Biochemist: The target is a head-tail connector protein from Anaerotignum: MKISDLTIEEVKLFCRAEGEAEEDILFAAIMDAGKQFIQSQTGMSEEEIDTKADLTLAFLMLAADMYENRTYTILTSGKTPNINPAASAIINQYCRIIL

The starting design is a 90-residue minibinder: HDDEDAAEDALIAELLALLRAFESTPFSIDEAIRIILAMARLLSREDRREFRDDAFDFFVNNPDDKDKFVSIIEHYYRRVEARRRARRQQ

The two are predicted to dock like this:
Amino acid sequence: MKISDLTIEEVKLFCRAEGEAEEDILFAAIMDAGKQFIQSQTGMSEEEIDTKADLTLAFLMLAADMYENRTYTILTSGKTPNINPAASAIINQYCRIIL
Amino acid sequence: HDDEDAAEDALIAELLALLRAFESTPFSIDEAIRIILAMARLLSREDRREFRDDAFDFFVNNPDDKDKFVSIIEHYYRRVEARRRARRQQ
Repeated sequence: MKISDLTIEEVKLFCRAEGEAEEDILFAAIMDAGKQFIQSQTGMSEEEIDTKADLTLAFLMLAADMYENRTYTILTSGKTPNINPAASAIINQYCRIIL
Repeated sequence: HDDEDAAEDALIAELLALLRAFESTPFSIDEAIRIILAMARLLSREDRREFRDDAFDFFVNNPDDKDKFVSIIEHYYRRVEARRRARRQQ
């Protein structure tokens, strides 16, 4: 399953959003922030991150963390958030080493 | 209620089909994600939060242990059955 295959409704369900009518806007921001974060950490393009199923798992972990801690604003500002160690471990497997 | 039960029956059938396929093949993160999402559709909000934590812990500590993953799913599936049973008693 690719990150691009995930719908807002699937991500909301996994994260189990509590708010009302405005959650789609929140989750769109969370999903954009999660993709940008993974690309920033790995050096991979959006198309490249879409090829790795374990990055999809890391993306879901990241989205759940941002939703529960309301940290999506930090990610969109370019600052480094505190993230789940499992998500960090997966993402770090794809970090490119520049020799 | 009957519409909710029919929707849940379909989700349970999907979950069980995914689990059967998962057990018959080598460990696959792609299949594990599909099972996690299917399970999440069935859980209450509170159980879903706990389930997420257990699933993430599994991937940190036991990333290739299919039997452990299945046991986690079965534990939460029993909670779904308990919730459905309690709903029938209302």

Where do they meet?

Structural biologist: The binder's second and third helices cover a hydrophobic surface that includes the target's Met1, Leu13, Phe14, Leu57 and Met61, bordered by its charged Glu10, Arg16, Glu18 and Glu68. Every structure and every effect on binding described here is computed, not measured.

Biochemist: What does p.Ile33Phe + p.Arg49His do to the binder?

Structural biologist: Predicted binding is weaker. Binder Ile33, in helix 2, rests against target Met1, Thr56 and Leu57, while Arg49, in helix 3, has no lasting partner. The variant cannot be placed reliably, so crowding by the phenyl ring is only a guess.

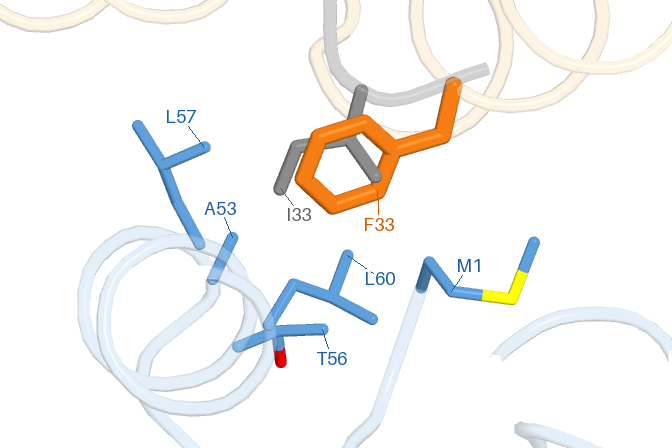
The p.Ile33Phe substitution near target Met1, Thr56 and Leu57, with the old side chain gray, the new one orange and target residues blue. These views use one predicted model apiece and draw its polar contacts as dashes; the text goes by what most predictions agree on, which may be fewer bonds.

Biochemist: And p.Arg41Glu + p.Arg49Thr?

Structural biologist: Binding is predicted to weaken, with no clear docking position. Binder Arg41 forms a salt bridge with target Glu10, and glutamate would turn that attraction into repulsion. The threonine's share is unknown.

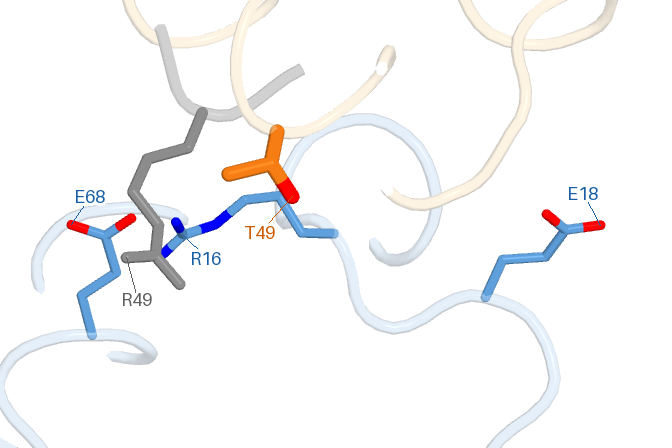
The p.Arg49Thr substitution with target Arg16, Glu18 and Glu68.

Biochemist: How about p.Leu37Ile + p.Arg45Leu + p.Arg52Glu?

Structural biologist: The prediction is weaker binding and an uncertain complex. Binder Leu37 touches target Phe14, and binder Arg45 lies by target Arg16 and Glu18. Binder Arg52 may be the greater loss: it lies against target Phe14 and Ala64, hydrogen-bonds to the Cys15 backbone and pairs with Glu68, which a glutamate would repel.

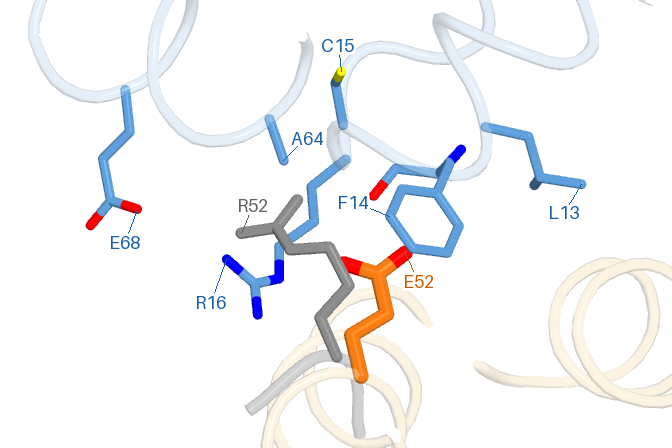
The p.Arg52Glu substitution with target Phe14, Cys15, Ala64 and Glu68.

Biochemist: What about p.Leu37Ala + p.Arg49Phe?

Structural biologist: Predicted binding weakens, and the binder's position is unresolved. Alanine may be too short to reach target Phe14, though the new ring at binder position 49 could also matter.

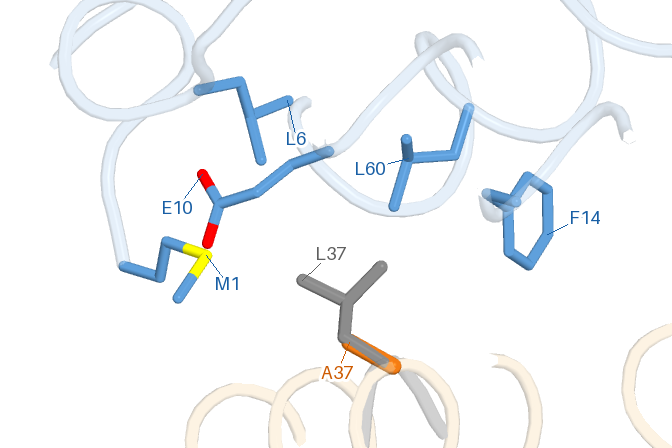
The p.Leu37Ala substitution, laid onto the earlier design's pose, with target Met1, Glu10 and Phe14.

Biochemist: And p.Arg41Gln + p.Arg49Asn?

Structural biologist: This pair gives weaker predicted binding, without a dependable structure. Both amides are neutral, and glutamine cannot keep the salt bridge to target Glu10, which is one possible cause.

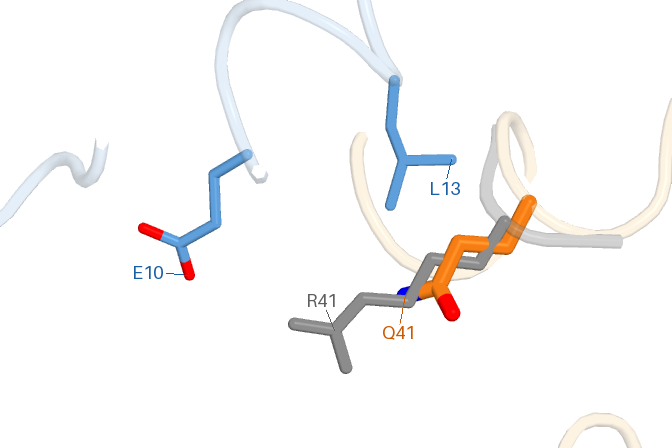
The p.Arg41Gln substitution with target Glu10 and Leu13.

Biochemist: What happens with p.Arg52Tyr + p.Phe56Met?

Structural biologist: Modelled binding is weaker, and the docking is doubtful. Tyrosine lacks the charge to pair with target Glu68. Methionine replaces a helix 3 ring that lies on target Phe14 and Met61, and the two effects cannot be separated.

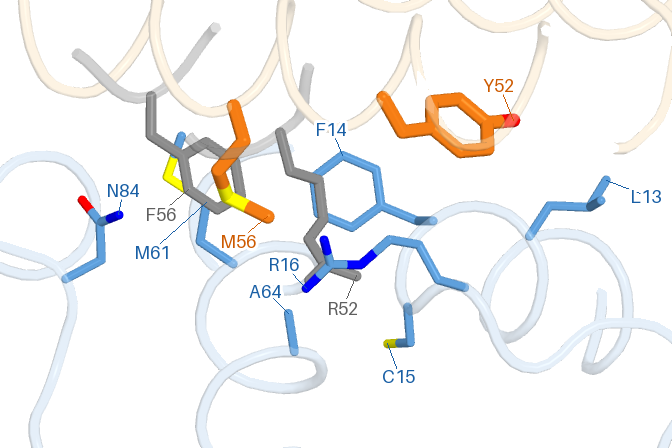
The p.Arg52Tyr and p.Phe56Met substitutions with target Phe14, Cys15 and Met61.

Biochemist: And p.Ile33Met + p.Arg41Leu + p.Arg52Thr?

Structural biologist: The computed result is weaker binding, with no trustworthy arrangement. The binder gives up the arginines that pair with target Glu10 and Glu68, plausibly enough of a loss whatever methionine does near target Leu57.

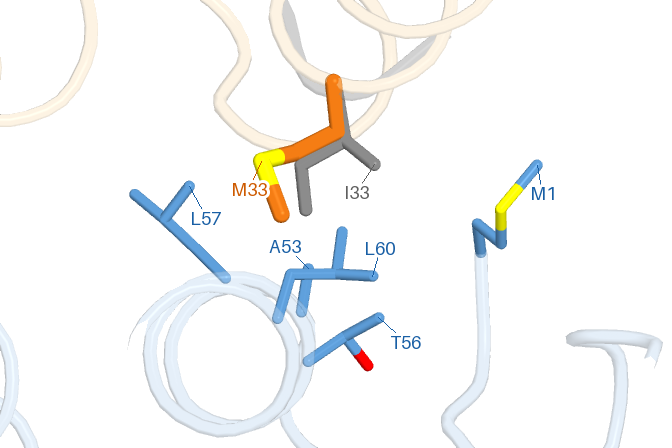
The p.Ile33Met substitution, laid onto the earlier design's pose, with target Met1, Thr56 and Leu57.

Biochemist: What about p.Asp30Ala + p.Leu37Gly?

Structural biologist: Predicted binding is weaker, and the pose is unsettled. Binder Asp30 hydrogen-bonds to the backbone of target Met1, which alanine's side chain cannot do. Glycine removes the side chain touching target Phe14 and may loosen helix 2.

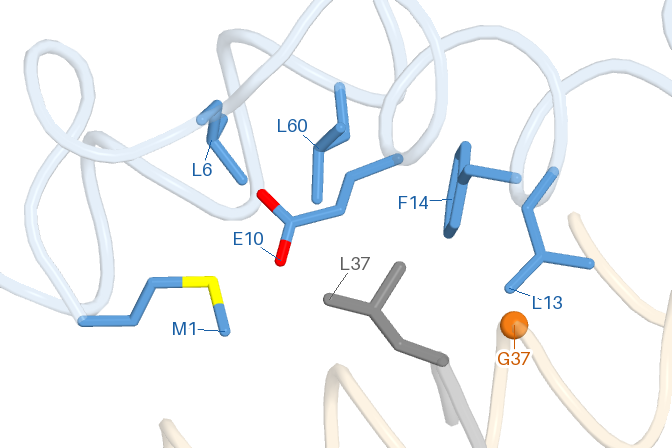
The p.Leu37Gly substitution with target Met1, Leu13 and Phe14.

Biochemist: How does p.Ile33Val + p.Val60Ala fare?

Structural biologist: Predicted binding is stronger, making this the current lead. Binder Val33 keeps target Met1 but leaves Thr56 and Leu57, and binder Ala60 still meets target Ala86. Elsewhere, binder Arg45 gains backbone hydrogen bonds with target Arg16, and binder Arg48 a salt bridge with target Glu18, while binder Ile36 leaves target Phe14. The smaller side chains may let the helices settle differently.

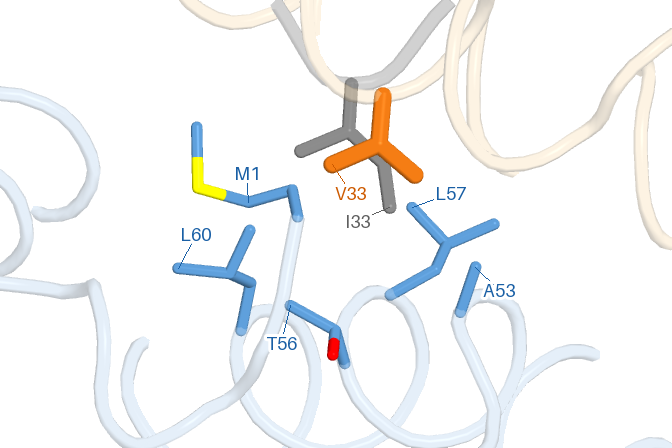
The p.Ile33Val substitution with target Met1, Thr56 and Leu57.

Biochemist: On that background, what does p.Arg52His + p.Phe56Ile do?

Structural biologist: It makes predicted binding much weaker and the complex uncertain. Histidine, shorter and mostly neutral, probably cannot replace binder Arg52's salt bridge to target Glu68. Isoleucine also changes the shape presented to target Phe14, Leu57 and Met61.

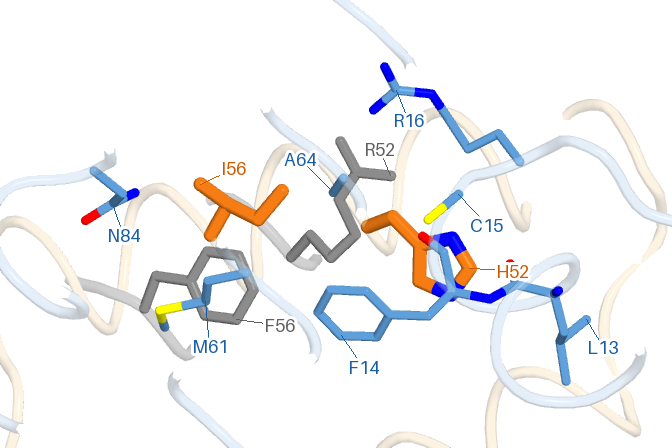
The p.Arg52His and p.Phe56Ile substitutions with target Phe14, Met61 and Asn84.

Biochemist: And p.Arg49Lys + p.Phe56Ser?

Structural biologist: Binding is predicted to strengthen, and both substitutions enter the current lead. Binder Lys49 keeps the contact Arg49 has by now made with target Arg16, without the close approach of like charges. Binder Ser56 gives up target Phe14 and Leu57, keeps Met61 and hydrogen-bonds to Asn84. Binder Arg45 also gains a salt bridge with target Glu20. Any of these could help.

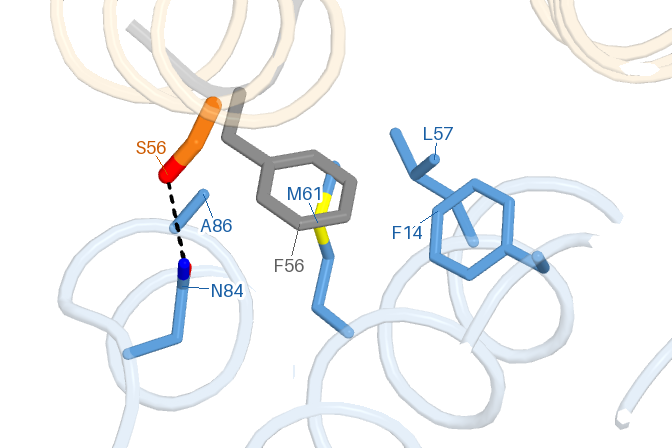
The p.Phe56Ser substitution with target Phe14, Met61 and Asn84.

Biochemist: What about p.Arg45Tyr + p.Ala60Tyr?

Structural biologist: Stronger predicted binding makes this the current lead. Binder Tyr45 loses arginine's salt bridges to target Glu18 and Glu20 but keeps the packing and backbone hydrogen bond with Arg16. Binder Tyr60 spreads beyond target Ala86 onto Pro85 and Ala89, and that wider nonpolar contact may outweigh the lost charge pairs.

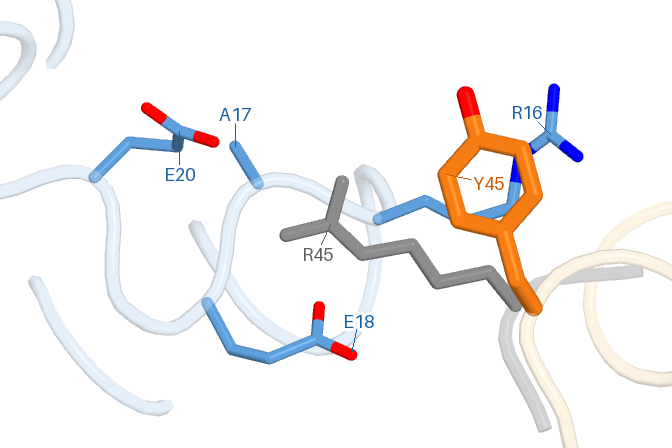
The p.Arg45Tyr substitution with target Arg16, Glu18 and Glu20.

Biochemist: And p.Ile29Thr + p.Ala40Leu + p.Ala55Ile?

Structural biologist: Predicted binding is stronger, so all three join the current lead. In helix 2, Thr29 keeps isoleucine's contacts with target Ala53 and Asp54, and Leu40 reaches target Leu13 and Phe14, where alanine only grazed Leu13. Binder Ile55, like the alanine before it, just brushes target Met61, and binder Leu37 loses target Leu60. Leu40's added packing is the likeliest contributor, though no variant isolates it.

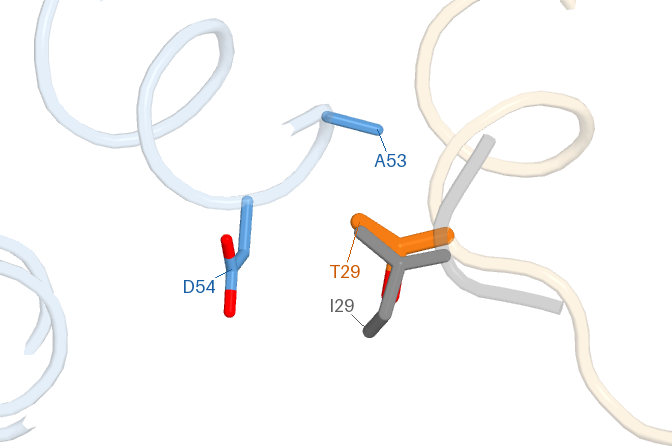
The p.Ile29Thr substitution with target Ala53 and Asp54.

Biochemist: How about p.Val33Ala + p.Phe59Tyr?

Structural biologist: Predicted binding is far weaker. Binder position 33 trades target Met1 for Leu57, and binder Leu37 picks up Met1. In helix 3, Tyr59 lies on target Leu57 just as Phe59 does. These contacts do not explain so large a drop, though a hydroxyl in nonpolar surroundings could be costly.

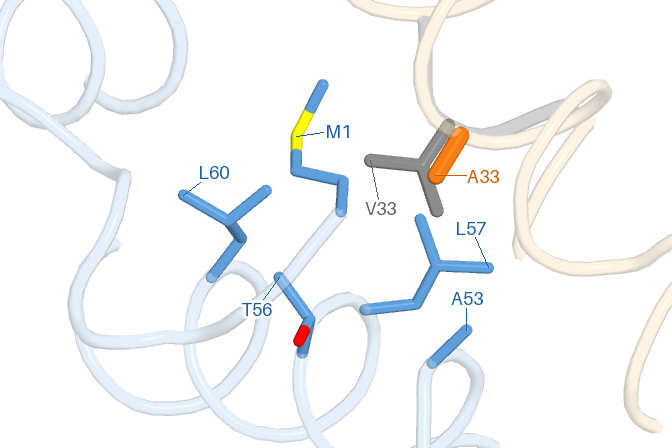
The p.Val33Ala substitution with target Met1, Thr56 and Leu57.

Biochemist: What does p.Leu40Glu + p.Tyr60Arg do?

Structural biologist: Much weaker binding is predicted, with no reliable placement. Both substitutions put charges against nonpolar target patches, Leu13 and Phe14 for the glutamate, and Pro85, Ala86 and Ala89 for the arginine. Burying either is probably unfavorable.

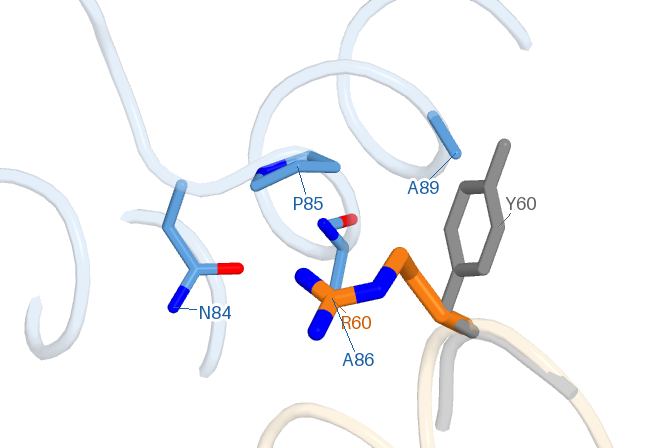
The p.Tyr60Arg substitution, laid onto the earlier design's pose, with target Pro85, Ala86 and Ala89.

Biochemist: And p.Val33Trp + p.Leu37Val + p.Tyr45Trp?

Structural biologist: Modelled binding is far weaker, and the docking is unresolved. Tryptophan may be too bulky beside target Met1, or at binder position 45 against target Arg16. Binder Leu37 makes only glancing contacts in the current lead, but valine suits a helix less well.

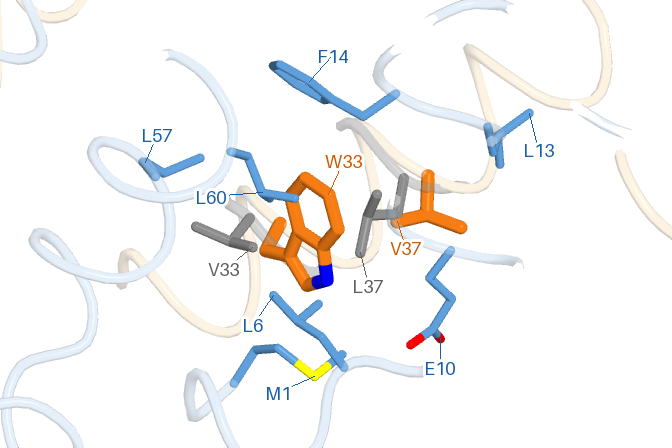
The p.Val33Trp and p.Leu37Val substitutions with target Met1, Phe14 and Leu57.

Biochemist: What about p.Asp30Tyr + p.Arg48His?

Structural biologist: Predicted binding comes out weaker. Binder Tyr30 lies on target Met1 and Ala53, hydrogen-bonding to Met1 backbone to backbone. Binder His48 stays against target Arg16 and bonds to the Leu13 backbone, but lacks the salt bridge to Glu18. Binder Tyr45 also loses its hydrogen bond to target Arg16, and binder Lys49 its packing there. These losses apparently outweigh the new contacts.

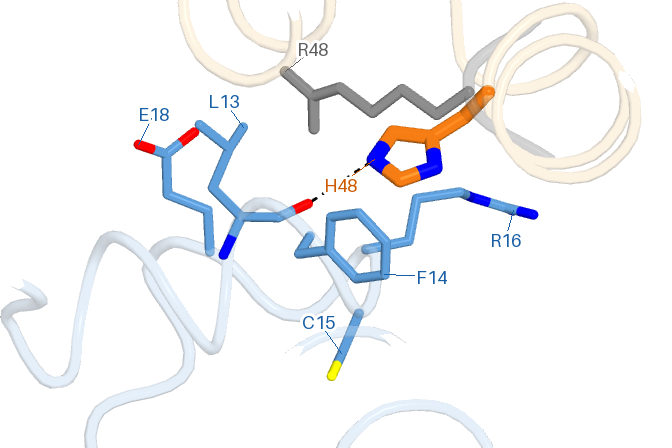
The p.Arg48His substitution with target Leu13, Arg16 and Glu18.

Biochemist: And p.Leu37Met + p.Arg41His?

Structural biologist: The prediction is weaker binding. Binder Met37 settles against target Met1 and Glu10, and binder Tyr45 gains a hydrogen bond to target Arg16. Binder His41 keeps target Leu13 but loses the salt bridge to Glu10, a likely cost given the other substitutions at that position.

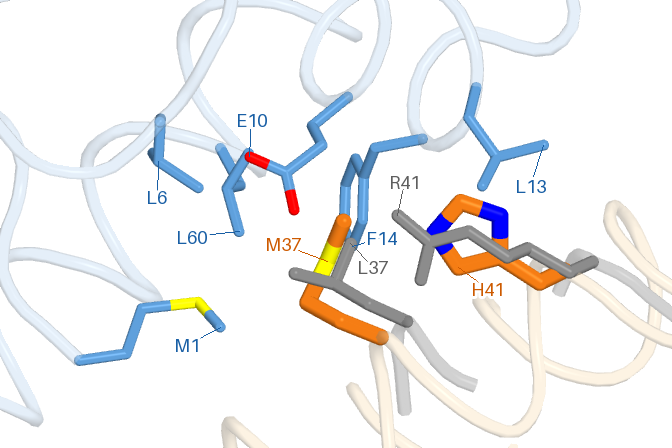
The p.Leu37Met and p.Arg41His substitutions with target Met1, Glu10 and Leu13.

Biochemist: Which design is best overall?

Structural biologist: The current lead, carrying p.Ile29Thr + p.Ile33Val + p.Ala40Leu + p.Arg45Tyr + p.Arg49Lys + p.Ala55Ile + p.Phe56Ser + p.Val60Tyr. Its predicted binding is far stronger than the starting design's, and its interface is modelled with confidence.

Its sequence is: HDDEDAAEDALIAELLALLRAFESTPFSTDEAVRIILAMLRLLSYEDRKEFRDDISDFFYNNPDDKDKFVSIIEHYYRRVEARRRARRQQ

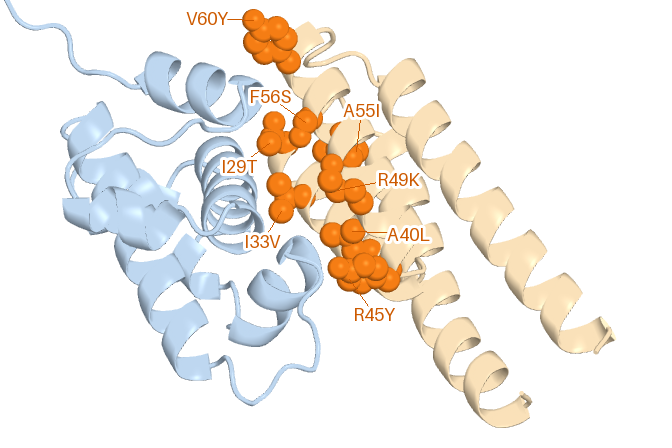
The final complex, with the target pale blue, the binder pale orange and side chains that differ from the start as orange spheres.

Biochemist: So what does this target want from a binder?

Structural biologist: The predictions favor a nonpolar center bordered by charge pairs, though every variant combines substitutions, so single preferences are inferred. Binder Arg41, Arg48 and Arg52 pair with target Glu10, Glu18 and Glu68, and every variant replacing one has weaker predicted binding. Between them, binder Ile36 and Leu40 cover target Phe14, with Phe59 on target Leu57.

At target Met1, the predictions favor binder Asp30 for its hydrogen bond and a modest valine at 33. Along helix 3, they favor Tyr45 and Lys49 against target Arg16, a small polar Ser56 toward target Asn84, and a broad Tyr60 over target Pro85, Ala86 and Ala89. They argue against charges at binder positions 40 and 60, against either bulk or alanine at 33, and against replacing Leu37, despite its light contacts.